The target is a glutaredoxin domain-containing protein from Sar.

Target sequence: MLARLASRSLPTARALRMAAPARLFSDTHDDFKPKYHAAASAEPDDVLKLIQSHVSTYPIMLYMKGTPTSPQCGFSRQVVQIMHAQGVSFDSVNVLDHPEIREGVKEFSQWPTIPQLFVNGEFVGGCDIITDMHKSGELEDLLKPFAK

Starting nanobody sequence: EVQLVESGGGLVQPGGSLRLSCAASGFTVSLFIIAWFRQAPGKEREGVSGINKPIGEIYYADSVKGRFTISSDNAKNTVYLQMNSLRPEDTAVYYCARPRLPRPLNLYPENYPYWGKGTLVTVSS

A model of the two together, with the target as the first chain:
Amino acid sequence: MLARLASRSLPTARALRMAAPARLFSDTHDDFKPKYHAAASAEPDDVLKLIQSHVSTYPIMLYMKGTPTSPQCGFSRQVVQIMHAQGVSFDSVNVLDHPEIREGVKEFSQWPTIPQLFVNGEFVGGCDIITDMHKSGELEDLLKPFAK
Amino acid sequence: EVQLVESGGGLVQPGGSLRLSCAASGFTVSLFIIAWFRQAPGKEREGVSGINKPIGEIYYADSVKGRFTISSDNAKNTVYLQMNSLRPEDTAVYYCARPRLPRPLNLYPENYPYWGKGTLVTVSS
């Protein structure tokens, strides 16, 4: 079920849980925080559907430890630095605030570690892969449609 | 620049063995999927084997299971295909390839933008 904004509308009863996609705040790096955690007791299949919705809705999605302004591990910090060097805007989820998403995204991508970067709904890699693609120029080519 | 160079092909009798090498440059081989494909004359390119080193996943086509072994040497940035008990049906140009993205290991050629030039394996009396 996808609750809508009134015009492009959010549900008026906001108490409604599973959030609409889209940016609910002006601050880009925190837009996902807590609004989607209303399903803390969600079943595993519901979490995978939520992750699918995130990566389908947001062109560039980073699952990380911490936030882009306050990364909580060196690997997450390094990916953020690379994404800033590429000159792209991106959305993020702090998996430390959402244990069910932290485990669900590993199942979703079939990748065992955090951070995880998704572009156009496809898993690109974690820190080592993103670093290697940055050095090779492949990441710049992949992100070219989104630069600016 | 991402490059893949195959070597080790040649002429061998049925029952013989060859080891193919795929030397990679421009990327770290242990971070990506590397797969072997082959194309016999008049046939479509088909997947043979693949390795996803970061998660320890290895795939073999049914036609080569038990005869072929894929492995890697990270120090040489190289992936190998050890081919034993070769049959005339194994005659083909063998290619190594890398996908753009690390997704579940699959051997669909359309998911592989990076290819080597190939090495010919001929199994004949």

All structures and binding effects described here are computed predictions, and none has been measured.

## Design 1: F27W, I55L, L101F

The swaps F27W, I55L and L101F are evaluated together against the starting nanobody, and the predicted effect on binding is highly favorable. In CDR3, F101 keeps leucine's contacts with target E122 and V124 and also reaches L142. In CDR2, L55 settles against target W111 and P112, which isoleucine only grazes. In CDR1, either ring at position 27 merely brushes target D132.

The pose shifts: binder P102 gains target W111, while binder F32 and Y114 stop resting against target M133 and E138, respectively. Fuller coverage of hydrophobic surface may explain the gain, though no single swap can take the credit. This design becomes the parent, the best so far and the basis for further swaps.

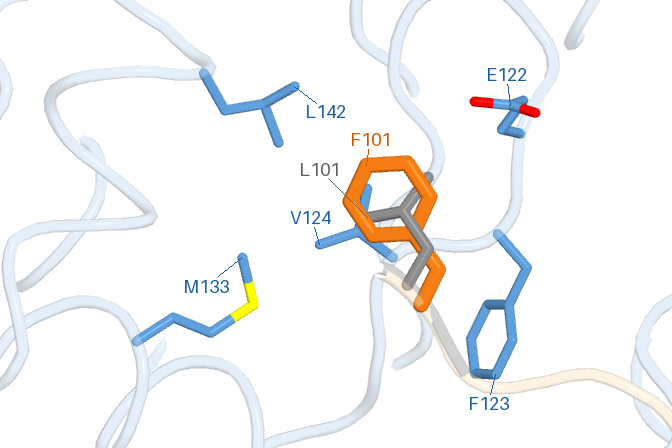
L101F beside target E122, F123, V124, M133 and L142, with the old side chain gray, the new one orange and target residues blue. Dashes in these pictures mark polar contacts in a single prediction; a bond that most other predictions lack is treated as absent in the text.

## Design 2: T28Q, L31I, P102A

Owing to T28Q, L31I and P102A, the complex is predicted to weaken greatly. The parent's T28 hydrogen-bonds to target D132 through both backbone and side chain, whereas glutamine hardly reaches it. Binder I31 retains leucine's partners, target D128, I129 and D132. Binder A102 gives up proline's packing against target V124 and G125 but forms a backbone hydrogen bond with V124, and binder F101 picks up target F123 and M133. These additions apparently cannot offset the losses, and the parent stays.

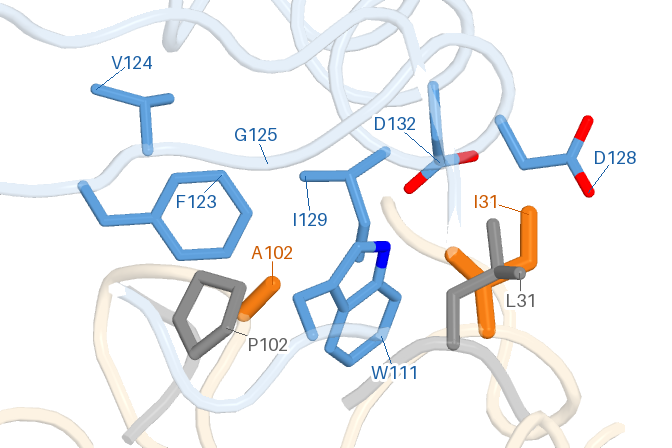
P102A and L31I among target W111, F123, V124, G125, D128, I129 and D132.

## Design 3: W27F, L55A, F101L

With W27F, L55A and F101L, predicted binding suffers badly. The variant cannot be placed reliably on the target, so its contacts are unknown. Two swaps restore starting residues, and alanine removes most of the side chain that lies against target W111 and P112. Less hydrophobic contact is a likely cause, and the swaps are dropped.

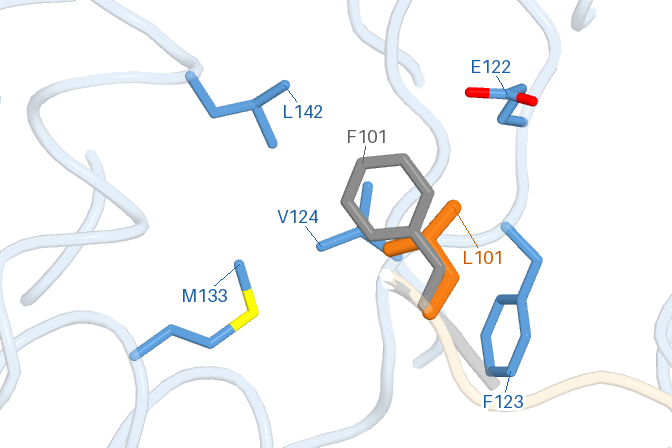
F101L laid onto the parent's pose, near target E122, V124 and L142.

## Design 4: G26Q, F32K, P102L

According to the prediction, G26Q, F32K and P102L make the binder much worse at holding the target. No trustworthy arrangement of the complex emerges. In the parent, G26 skims target S136, F32 leans on target I129, and P102 nestles among target W111, F123, V124, G125 and I129. Lysine would bring charge to this nonpolar patch, and leucine would replace a compact ring that restrains the loop. Either could contribute, and the parent is retained.

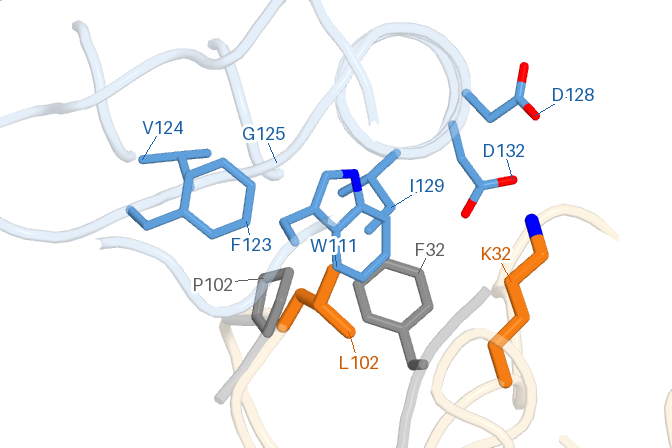
P102L and F32K laid onto the parent's pose, near target W111, F123, V124 and I129.

## Design 5: N106G

One would expect the N106G variant to bind the target more weakly than the parent. Neither residue at this CDR3 position makes a lasting target contact, although the pose shifts and binder F101 gains target F123. The contacts do not explain the decline; glycine may make the loop too flexible. N106 stays.

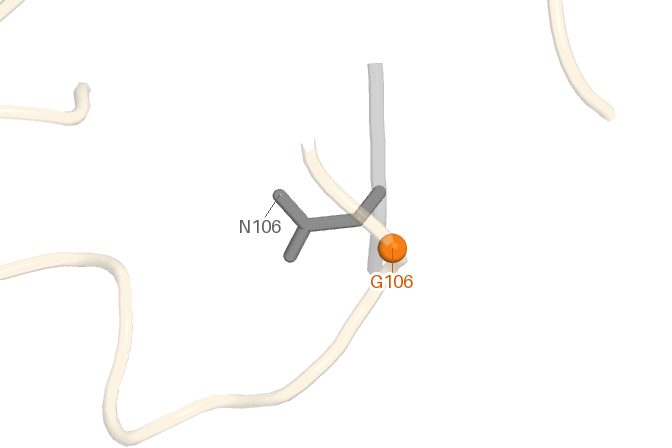
N106G, with no target residue close enough to be drawn.

## Design 6: R98L

With R98L in place, the binder is modelled as binding far worse. The parent's R98, in CDR3, forms a salt bridge with target E138, which an uncharged leucine cannot do, and the variant finds no dependable position on the target. Because this swap comes alone, it shows that the arginine matters, probably through that charge pairing. R98 is kept.

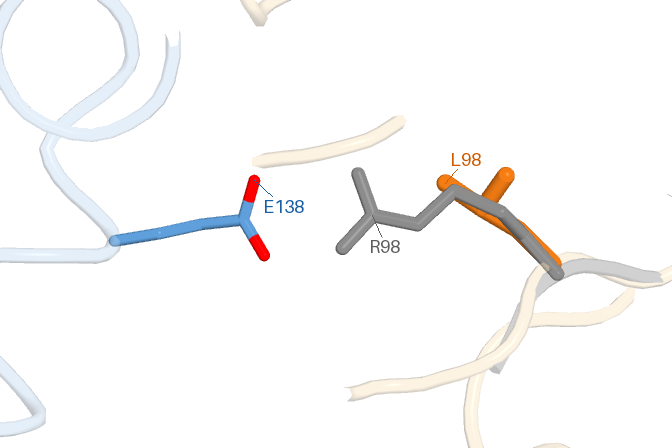
R98L laid onto the parent's pose, beside target E138.

## Design 7: F101W

F101W is assessed for its effect on binding, and the computed call is strongly unfavorable. Tryptophan meets the same target residues as phenylalanine, E122, V124 and L142, so the contacts alone give no reason. Its larger double ring may fit the site less comfortably, since having the same neighbors does not guarantee the same fit. The parent keeps F101.

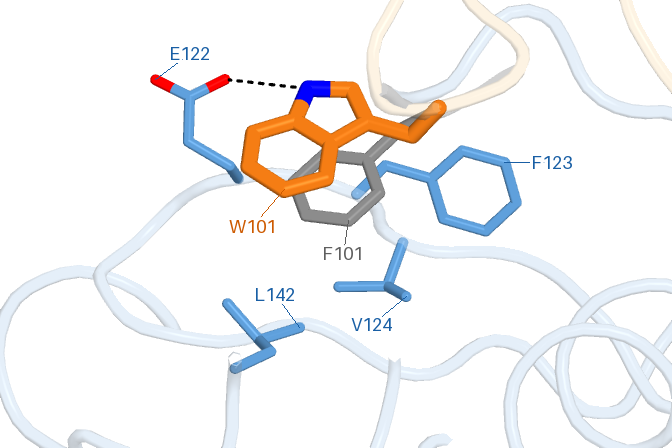
F101W with the parent laid onto the new pose, beside target E122, F123, V124 and L142.

## Design 8: F32Y, L55R

As a result of F32Y and L55R, the modelled complex weakens. Binder Y32 still lies against target I129 and adds a hydrogen bond to D132. Binder R55 leaves target W111 and P112 for Q110, resting against it and hydrogen-bonding to its backbone. New hydrogen bonds must compete with water, and here they may be worth less than leucine's lost hydrophobic contact. Neither swap is adopted.

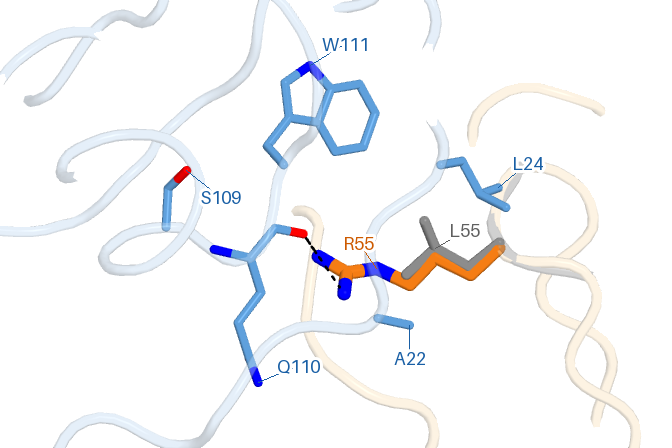
L55R with the parent laid onto the new pose, near target S109, Q110 and W111.

## Design 9: W27F, P54V

In the case of W27F and P54V, predicted binding suffers. Position 27 still only grazes target D132, and V54 in CDR2 sits against target W111 as proline does. With the contacts unchanged, the cause is unclear, though proline's rigid ring may help shape CDR2. The parent stands.

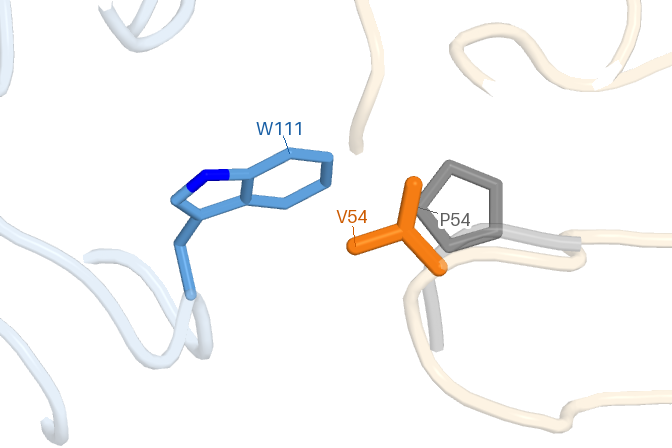
P54V beside target W111.

## Design 10: T28N, F101G, L105S

The prediction is that T28N, F101G and L105S leave the binder far less able to hold the target. Its placement is too uncertain for contacts to be read. Glycine removes the ring that covers target E122, V124 and L142, and asparagine may not reproduce threonine's hydrogen bonds to target D132. Binder L105 has no stable contact to lose, so the other two swaps are the likelier causes. All three are discarded.

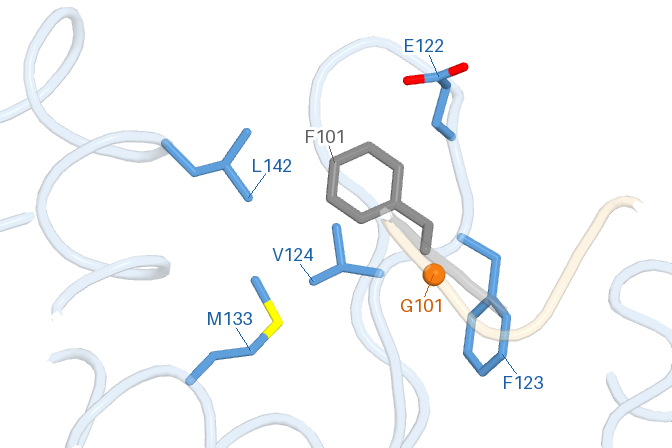
F101G laid onto the parent's pose, near target E122, V124 and L142.

## Design 11: K53S

Compared with the parent, the K53S variant is expected to bind more tightly. Neither lysine nor serine at this CDR2 position steadily touches the target, and the only contact change is that binder L55 loses target P112, which does not explain a gain. A small, neutral residue may suit the loop just ahead of binder P54 and L55. K53S is carried into the new parent.

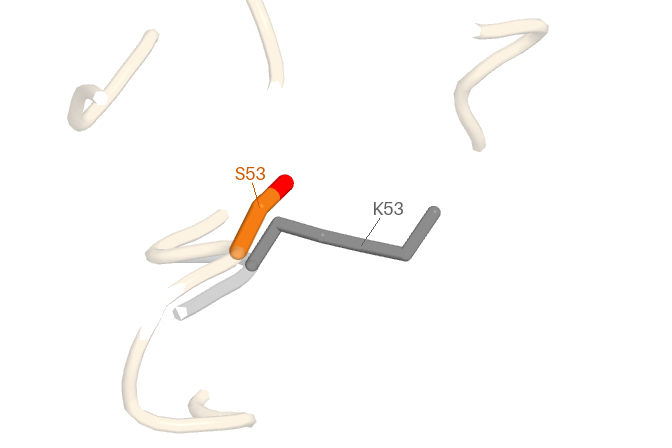
K53S with the parent laid onto the new pose and no target residue near enough to draw.

## Design 12: L31E, F32Y

Once L31E and F32Y are in place, the binder is predicted to bind much more poorly. No convincing bound structure is found. The parent's L31 lies against target I129 and the acidic D128 and D132, so glutamate would probably face repulsion while giving up nonpolar contact. Tyrosine also adds a polar group to the ring beside target I129, but its share cannot be separated. The parent is unchanged.

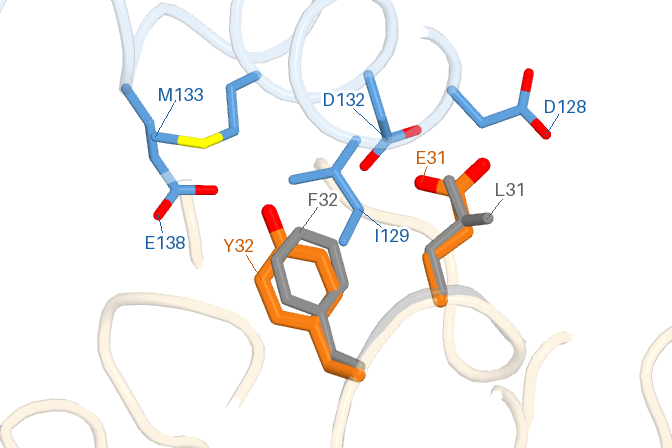
L31E and F32Y laid onto the parent's pose, near target D128, I129, D132 and M133.

## Design 13: P54Y, E57P, L105H

As for P54Y, E57P and L105H, computed binding deteriorates sharply. The binder has no well-defined orientation on the target. Of the replaced residues, only P54 has a steady partner, target W111. A bulky tyrosine may not fit there, and a proline at position 57 could distort CDR2 without touching the target. None of the swaps goes forward.

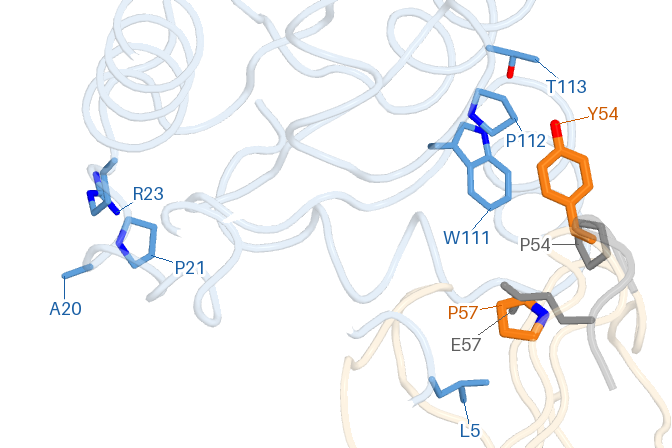
P54Y and E57P with target residues including W111, P112 and T113.

## Design 14: R103K

According to the prediction, R103K makes the binder about as good at holding the target as the parent. Both arginine and lysine at this CDR3 position form a salt bridge with target E122, suggesting that either positive side chain can serve. With no clear gain, the parent keeps R103.

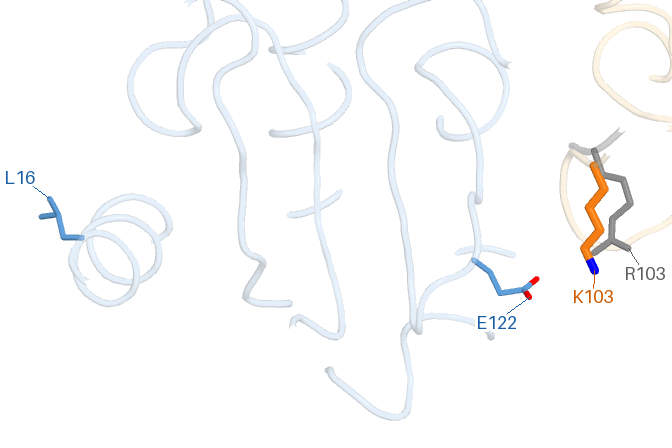
R103K with target L16 and E122.

## Design 15: G56D, P99M

One would expect the variant with G56D and P99M to bind more tightly than the parent. Neither position 56 in CDR2 nor position 99 in CDR3 makes a persistent target contact before or after, so direct contacts offer no explanation. The pose does shift. Replacing glycine and proline changes which backbone shapes are accessible, and may let neighboring residues seat better. Both swaps enter the new parent, their separate effects unknown.

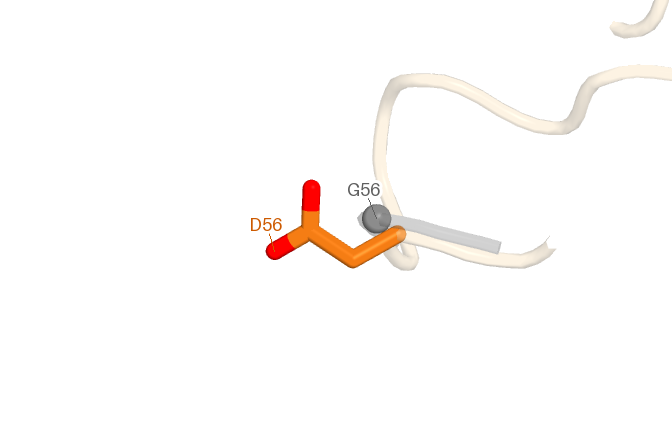
G56D, with no target residue within drawing range.

## Design 16: L31F, F101L

With L31F and F101L in place, the binder is expected to bind far worse. The modelling does not settle on a credible complex. Phenylalanine may crowd the site that binder L31 occupies against target D128, I129 and D132. Leucine at position 101 may fall short of target L142, as it does in the starting nanobody. Both swaps are set aside.

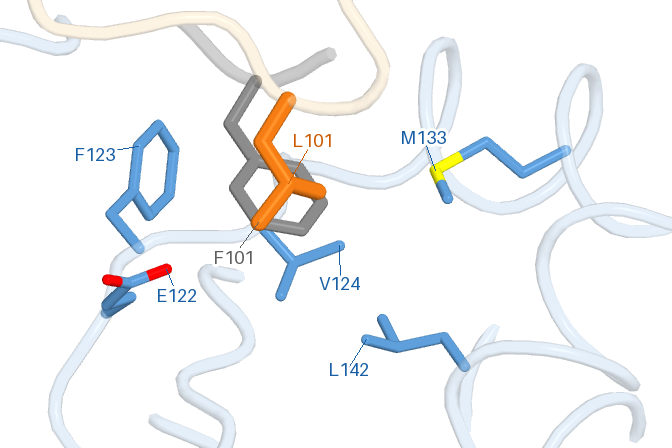
F101L beside target E122, F123, V124, M133 and L142.

## Design 17: L55F, P104S

L55F and P104S are evaluated together, and the predicted effect on binding is very unfavorable. In this parent, L55 touches both target W111 and P112, whereas F55 keeps only W111. Position 104 has no steady contact with either residue in place, yet nearby binder P102 loses target F123 and V124, while binder F101 gains target M133. P104 may help hold CDR3 against the target's strand, although the paired swaps leave that uncertain. The parent stays.

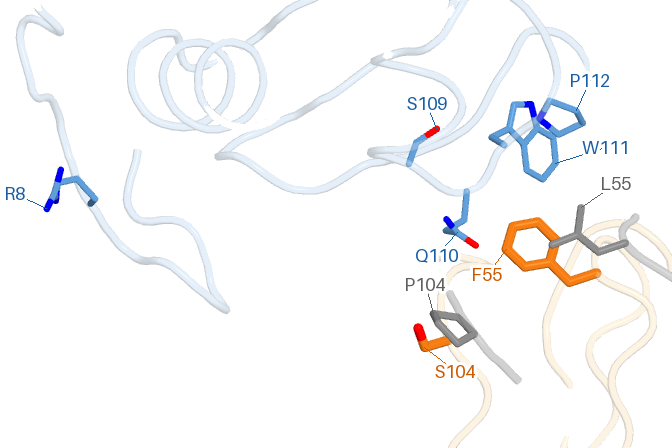
L55F and P104S with target R8, S109, Q110, W111 and P112.

## The final design and what the target wants

Design 15 is the best overall. It carries F27W, K53S, I55L, G56D, P99M and L101F, has a confidently modelled interface, and is predicted to bind far better than the starting nanobody.

Final sequence: EVQLVESGGGLVQPGGSLRLSCAASGWTVSLFIIAWFRQAPGKEREGVSGINSPLDEIYYADSVKGRFTISSDNAKNTVYLQMNSLRPEDTAVYYCARMRFPRPLNLYPENYPYWGKGTLVTVSS

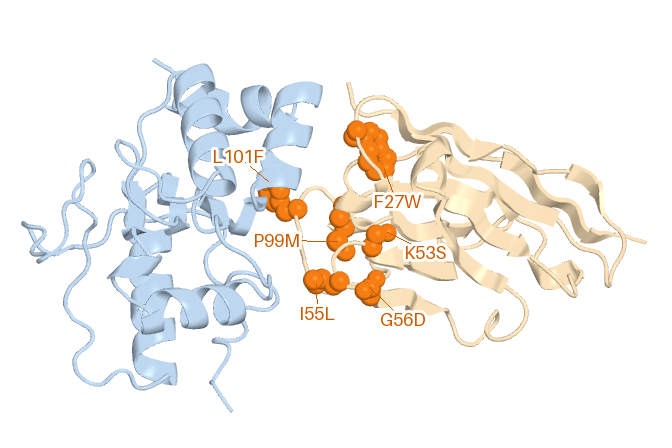
The whole final complex, with the target pale blue, the binder pale orange and side chains that differ from the start as orange spheres.

The predictions favor a hydrophobic center built from closely fitting side chains. In CDR3, F101 covers target E122, V124 and L142, and the compact P102 meets target W111, F123, V124 and I129. In CDR2, P54 and L55 together cover the target loop at W111 and P112. In CDR1, L31 and F32 lie against the target helix around I129.

Around this center, the predictions favor polar partners for the target's acidic residues. Binder T28 hydrogen-bonds to target D132, binder R98 and Y114 engage target E138, and arginine or lysine at binder position 103 pairs with target E122. Positions without direct contacts count too: serine at 53, asparagine at 106 and the combination of D56 and M99 are all preferred.

The clearest things to avoid, each tested alone, are leucine at 98, tryptophan at 101 and glycine at 106. Evidence from combined swaps also argues against charge at 31, 32 or 55, extra bulk at 31, 54 or 55, smaller side chains at 55 or 101, and replacing T28 or the prolines at 54, 102 and 104.